# A nanobody interface on a Hymenobacter STAS/SEC14 domain-containing protein

The nanobody covers a mostly helical surface of a STAS/SEC14 domain-containing protein from Hymenobacter, where hydrophobic side chains lie beside charged residues and a neighbouring loop. All structures and outcomes described here are computed from models of the interface, not measured.

Target sequence: MLTSTVATVFTNAVGTIEAHPQGYAIVRYHPGMVEIPALQELLMHLGQLLLQRGWRKVLVDSRELTVFRQEVKDWTRANWIAPVIPRPHELVLATLLPNNVFGRLAMAELQLSAASGNLNLNFDDEAAAHAYLGS

Starting nanobody: EVQLVESGGGLVQAGGSLRLFCAASGFTLSSYSMAWLRQAPGKRREWVALILSDGRTIYADSVKDRFTISRDNAKNTVSLQMNSLKPEDTAIYFCARDDDYEGELWGQGTQVTVSS

The predicted pose of the binder on its target:
């Protein structure tokens, strides 16, 4: 078990962004329907945090994520995977996979862009994800 | 109203092949990403294969190189070719739109049983 002092940087209906003292961001997705304006706002804050801090590491906690509608997935691919929203070009992602099968499917679809310069590893255990990113 | 009807399941010997079909009504199948899911006895549902609206495909590691998902836009169907079947592939197979937020399946599924 790790005890850490993290700071909430931004929160909205889609998720919460936290800053970890070991130099990485945490994105915690909330359950519920994902709407593009709120997702865009979340990802703009994430990109801004990473660029301002010079960070490239992100813990993606998607355990509560439900399936994205097709338009949301297409938008994410076009605007975040292709980095139209400003962010570091090469991210190191530790992903806690969704508990819901449709959420896991949505994540698999988005992770098809691993060739976009991002390194992504999936974890079932949050402590392992933190240890990976803190190393 | 959206409806999906799965068919093509059955009993097959290990090493054999089956082709599953999913007929969609109430929407244009090619406008969505479509998936095959399965649920084995005593297990949670898992995804098996995905075909994106742009035609790209992805497979779960356990079925990669053995299963092929494809789409027939003229017939509004998606299919799953299953080769080199193993007893662990035994499950009820469902097709689904991958944006179903509620997790509600619209079809009854089709049983695939692989005997050893």
């Amino acid at each position: 078990m790790l005890t850490s002092t993290v700071a909430t940087v931004f929160t909205n209906a889609v998720g919460t962004i936290e800053a970890h003292p070991q130099g990485y961001a945490i994105v915690r997705y909330h359950p519920g329907m994902v709407e593009i304006p709120a997702l865009q706002e979340l990802l703009m804050h994430l990109g801004q945090l990473l660029l301002q801090r010079g960070w490239r590491k992100v813990l993606v906690d998607s355990r509560e994520l439900t399936v994205f509608r097709q338009e949301v997935k297409d938008w994410t691919r076009a605007n975040w995977i292709a980095p139209v929203i400003p962010r570091p070009h090469e991210l190191v992602l530790a992903t806690l996979l969704p508990n819901n099968v449709f959420g896991r499917l949505a994540m698999a679809e988005l992770q098809l862009s691993a060739a976009s310069g991002n390194l992504n590893l999936n974890f079932d255990d949050e402590a392992a994800a933190h240890a990976y990113l803190g190393s | 109203e959206v409806q999906l009807v799965e068919s093509g399941g059955g009993l097959v010997q290990a090493g054999g092949s089956l082709r599953l079909f999913c007929a969609a009504s109430g929407f244009t199948l090619s406008s969505y990403s479509m998936a095959w899911l399965r649920q084995a006895p005593g297990k949670r549902r898992e995804w098996v294969a995905l075909i994106l609206s742009d035609g790209r495909t992805i497979y779960a590691d356990s079925v990669k190189d053995r299963f092929t998902i494809s789409r027939d836009n003229a017939k509004n169907t998606v299919s799953l070719q299953m080769n080199s079947l193993k007893p662990e592939d035994t499950a009820i197979y469902f097709c689904a739109r991958d944006d179903d937020y509620e997790g509600e399946l619209w079809g009854q599924g089709t049983q695939v049983t692989v005997s050893s």

Numbering is sequential along each chain and follows no antibody scheme. Every edit is in the binder, and each variant is compared with the template, the best design up to that point.

## CDR2 and CDR3 at the charged border

Changing leucine 52 to phenylalanine is predicted to be detrimental to binding relative to the template. In CDR2, Leu52 rests against target Glu109, whereas the variant cannot be placed reliably on the target. A rigid aromatic ring may fit this space poorly, and leucine stays.

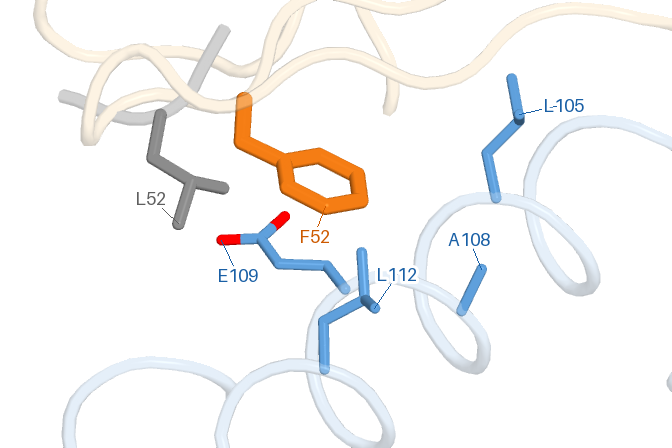
Leucine 52 to phenylalanine, with the old side chain in gray, the new one in orange and target Leu105, Ala108, Glu109 and Leu112 in blue. Each close-up shows one of several predicted models, with close polar atoms joined by dashes; the text counts only contacts that most of the models share.

After the edits tyrosine 32 to phenylalanine, serine 33 to valine, aspartate 98 to asparagine and tyrosine 101 to phenylalanine, the nanobody is predicted to bind more loosely. In the template, Ser33 hydrogen-bonds to target Gln70, Asp98 forms a salt bridge with target Lys73, Tyr101 touches target Met33, and Tyr32 has no stable partner. The variant's position is uncertain, but removing the serine hydroxyl and the aspartate charge plausibly weakens both polar links. The template is retained.

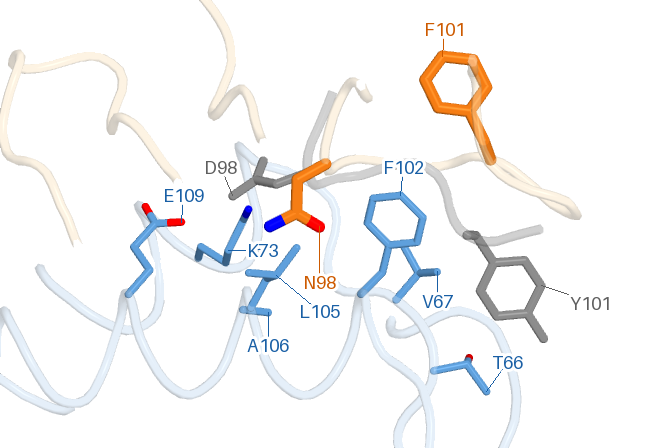
Aspartate 98 to asparagine and tyrosine 101 to phenylalanine, shown with target Val67, Lys73, Phe102 and Glu109.

Applied to this binder, aspartate 99 to phenylalanine is predicted to harm binding and is not kept. Asp99 lies against target Arg69, while the variant has no dependable placement. Trading a small acid for a large, uncharged ring may be unfavorable beside that arginine.

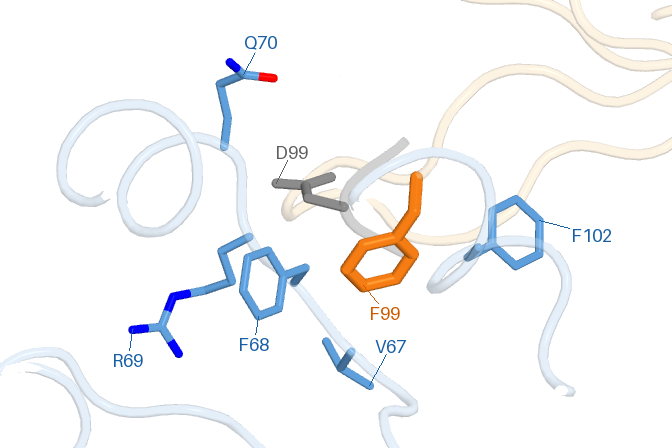
Aspartate 99 to phenylalanine, shown with target Phe68, Arg69, Gln70 and Phe102.

When arginine 97 to asparagine, aspartate 98 to leucine and aspartate 99 to serine enter CDR3, predicted affinity falls. Arg97 only grazes target Phe102, but the two aspartates meet target Lys73 and Arg69. Leucine cannot form the salt bridge, which is a possible cause, although the combined edits and an unresolved binding mode leave this open. The variant is set aside.

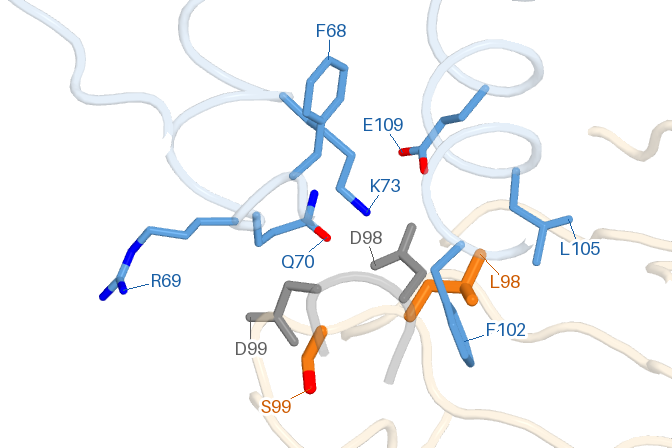
Aspartate 98 to leucine and aspartate 99 to serine, shown with target Arg69, Lys73, Leu105 and Glu109.

For aspartate 100 to glycine, the computed effect on binding is favorable. Asp100 presses against target Phe102, whereas Gly100 just brushes target Val67 and Phe68. The binder's framework Trp106 now meets target Phe102 in place of the binder's Leu105, and its Tyr101 leaves target Met33. Removing a carboxylate from a hydrophobic ring, or freeing the backbone, may let CDR3 settle better. This variant becomes the template.

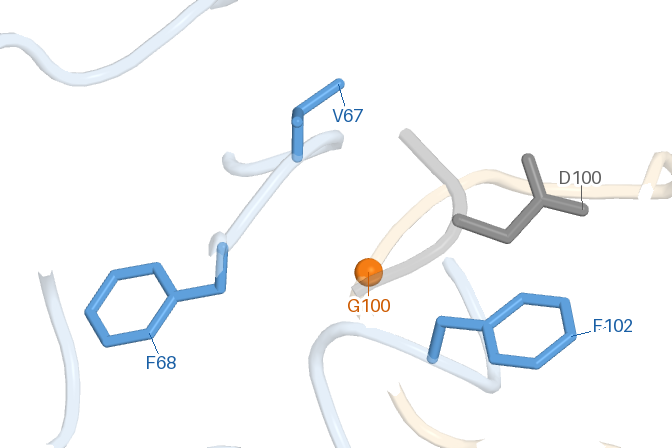
Aspartate 100 to glycine, shown with target Val67, Phe68 and Phe102.

## The CDRs across the target's loop and helices

Introducing arginine 97 to glycine, glycine 100 to arginine, tyrosine 101 to phenylalanine and glycine 103 to tryptophan gives a large predicted decline in binding. In the template, Tyr101 now leans on target Arg69, Arg97 and Gly100 touch the target lightly, and Gly103 makes no lasting contact. No credible complex emerges, perhaps because bulky replacements for the glycines distort CDR3. None of the edits is kept.

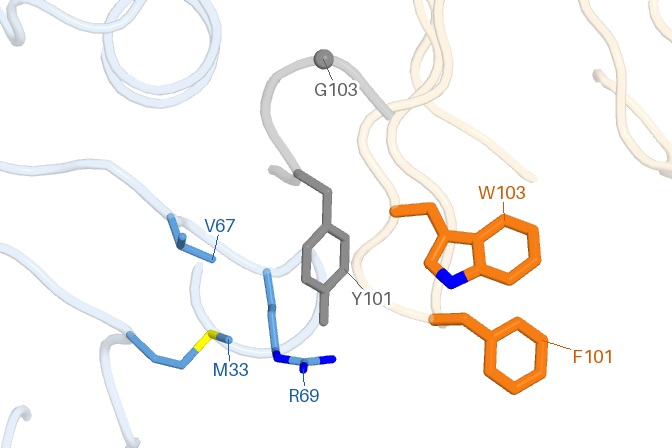
Glycine 103 to tryptophan and tyrosine 101 to phenylalanine, overlaid on the template's pose with target Met33, Val67 and Arg69.

Together, alanine 35 to aspartate, leucine 52 to phenylalanine and tyrosine 101 to leucine are expected to be very detrimental relative to the template, which stands. The original residues contact target Leu105, Glu109 and Arg69, respectively, and the new contacts cannot be assigned. Burying an acid against a leucine would be costly, and Phe52 is already disfavored alone.

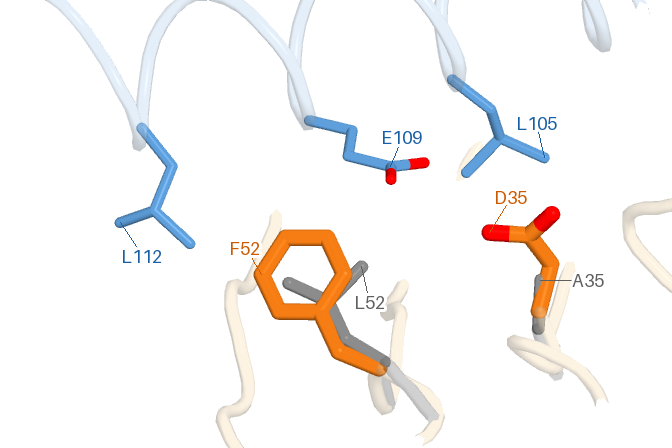
Leucine 52 to phenylalanine and alanine 35 to aspartate, overlaid on the template's pose with target Leu105, Glu109 and Leu112.

After arginine 56 to glycine, aspartate 99 to glutamate, glycine 100 to aspartate and tyrosine 101 to leucine, the nanobody is expected to bind far more loosely. Arg56 skims target Leu112 and Ser113, while the edited CDR3 positions line the target from Val67 to Gln70. The variant has no well-defined orientation and is dropped. Restoring Asp100 reverses the earlier favorable edit and may account for part of the loss.

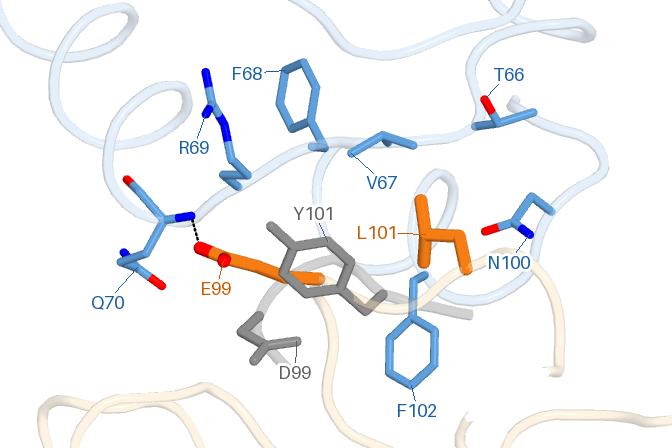
Tyrosine 101 to leucine and aspartate 99 to glutamate, shown with target Val67, Phe68, Arg69 and Gln70.

Applied together, serine 33 to alanine, leucine 52 to isoleucine, alanine 96 to glycine and aspartate 99 to asparagine are predicted to be strongly detrimental. Leu52 and Ala96 sit against target Glu109 and Phe102, while Ser33 and Asp99 make only glancing contacts in this template. Small packing losses may add up, but the model is too uncertain to show this. The template is unchanged.

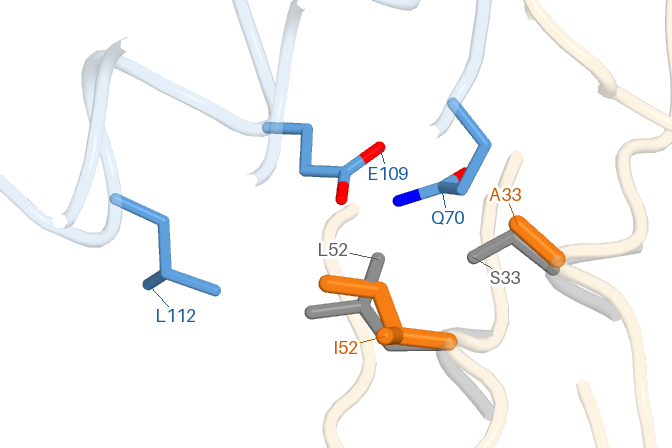
Leucine 52 to isoleucine and serine 33 to alanine, overlaid on the template's pose with target Gln70, Glu109 and Leu112.

When serine 33 to asparagine, tyrosine 101 to glutamate and glutamate 102 to valine are put into the binder, predicted affinity rises. Asn33 hydrogen-bonds to target Gln70, which the template's serine scarcely reaches. Glu101 keeps the contact with target Arg69 and brings a complementary charge, while Val102 gives up the glutamate's contact with target Phe102. Any of these changes could contribute, and all pass into the new template.

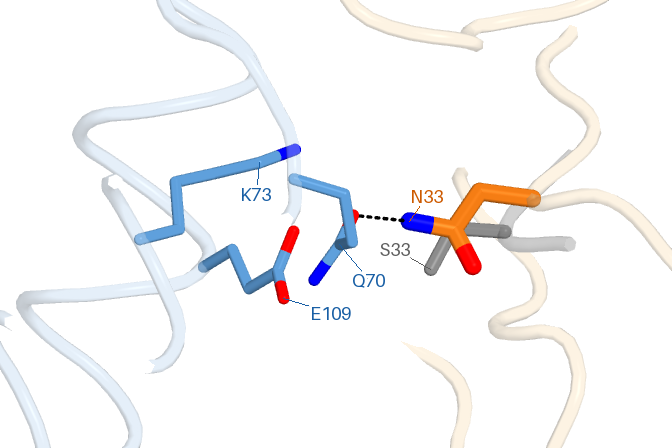
Serine 33 to asparagine, shown with target Gln70, Lys73 and Glu109.

## The hydrophobic face and its rim

For alanine 35 to tryptophan, leucine 50 to arginine and leucine 52 to tyrosine, the modelled effect is highly unfavorable. Ala35 and Leu50 both meet target Leu105, and Leu52 adjoins target Glu109. The variant finds no convincing fit, suggesting that this region has little room for added bulk or charge. It is not carried forward.

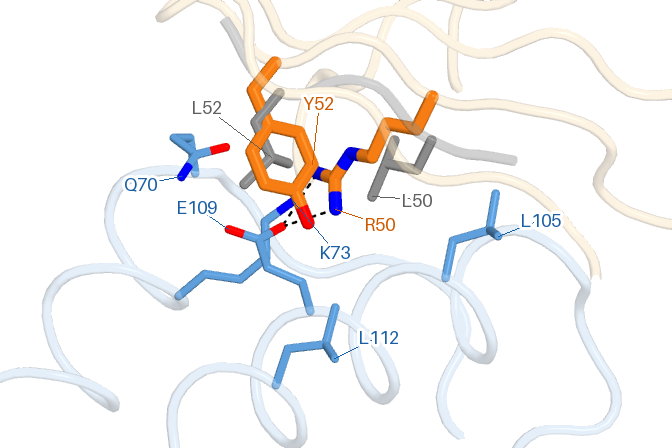
Leucine 50 to arginine and leucine 52 to tyrosine, shown with target Lys73, Leu105, Glu109 and Leu112.

Introducing alanine 96 to threonine gives essentially no shift in predicted binding. Both side chains lie against target Phe102, so the site appears to accept a slightly larger residue without benefit. The template keeps alanine.

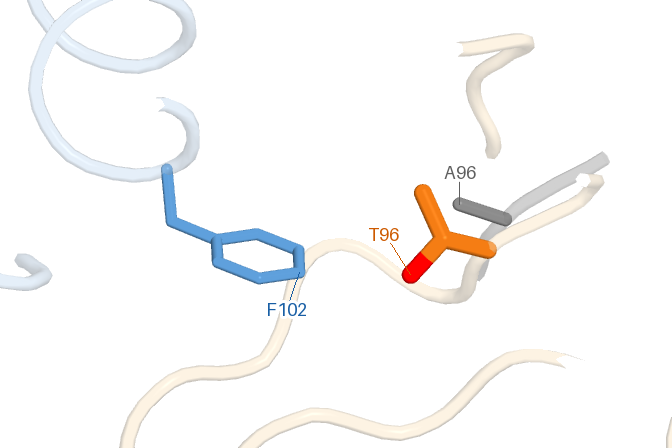
Alanine 96 to threonine, shown with target Phe102.

Changing leucine 50 to isoleucine is predicted to be very detrimental relative to the template. Leu50 nestles against target Leu105, and with isoleucine the binder can no longer be positioned reliably. Because the two residues match in size and are both hydrophobic, branching nearer the backbone is the probable difficulty. Leucine remains.

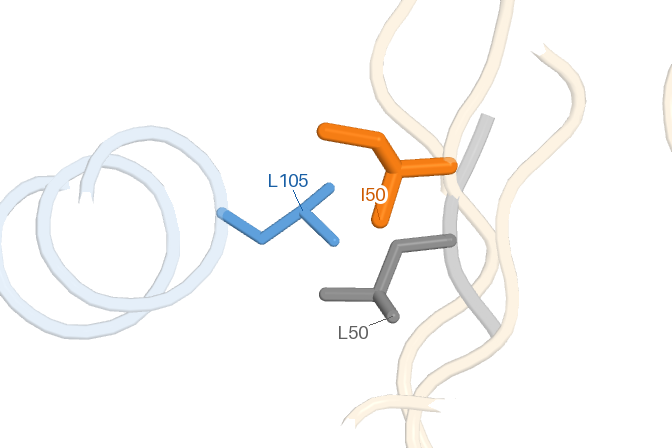
Leucine 50 to isoleucine, shown with target Leu105.

After alanine 35 to methionine, leucine 50 to isoleucine, leucine 52 to glutamate and glycine 100 to phenylalanine, modelled binding is much looser. Ala35 and Leu50 contact target Leu105, and Gly100 lightly touches the target loop; the new contacts are undetermined. Ile50 alone might explain the loss, and Glu52 could also repel target Glu109, the partner of Leu52. The template stands.

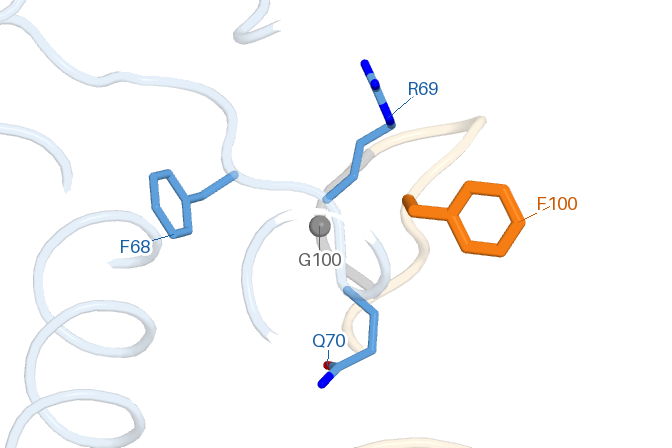
Glycine 100 to phenylalanine, overlaid on the template's pose with target Phe68, Arg69 and Gln70.

Applied to this binder, tyrosine 32 to valine, serine 53 to lysine, isoleucine 58 to alanine and valine 102 to threonine are predicted to be beneficial. Of these positions, only 58 contacts the target steadily: isoleucine meets target Ala108, Glu109 and Leu112, whereas alanine retains just Leu112. The smaller residue may let CDR2 reseat, since Leu50 gains target Glu109 and Leu52 gains target Leu112. The improvement comes although binder Arg56 approaches target Arg77, and target Arg104 loses its packing with binder Arg44 and its hydrogen bond to the backbone of binder Arg45. No single edit can be credited, and all are kept.

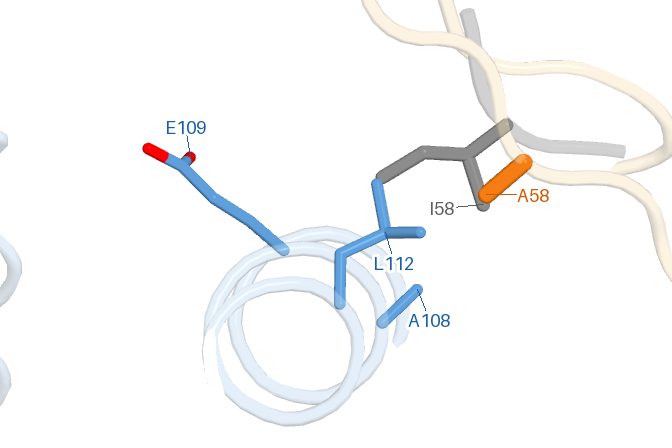
Isoleucine 58 to alanine, shown with target Ala108, Glu109 and Leu112.

## The whole interface

This last variant is the best overall and is predicted to bind far better than the starting nanobody, with moderate confidence in its modelled interface. It differs from the start by Val32, Asn33, Lys53, Ala58, Gly100, Glu101 and Thr102.

Final nanobody: EVQLVESGGGLVQAGGSLRLFCAASGFTLSSVNMAWLRQAPGKRREWVALILKDGRTAYADSVKDRFTISRDNAKNTVSLQMNSLKPEDTAIYFCARDDGETGELWGQGTQVTVSS

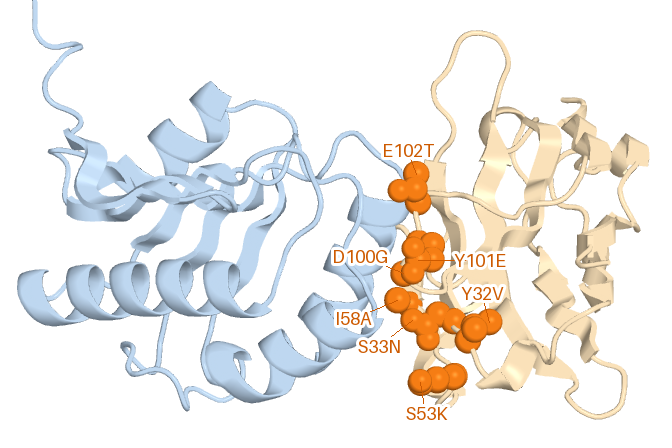
The final complex, with the target in pale blue, the binder in pale orange and side chains that differ from the start as orange spheres.

The predictions favor a close hydrophobic fit over target Val101, Phe102, Leu105, Ala108 and Leu112. The binder supplies it through framework Leu37, Trp47 and Trp106, leucines at 50 and 52, and small residues at 35, 58 and 96, with threonine tolerated at 96. Polar side chains suit the border, where Asn33 hydrogen-bonds to target Gln70 and Glu109, and Asp98 pairs with target Lys73. The preferences at 33, 35, 58 and 98 rest only on combined edits.

Single edits give the clearest guidance. The models favor glycine over aspartate at binder position 100, and they disfavor isoleucine at 50 and phenylalanine at 52 or 99. More tentatively, they argue against adding bulk or charge opposite target Leu105 and against removing the acid that meets target Lys73.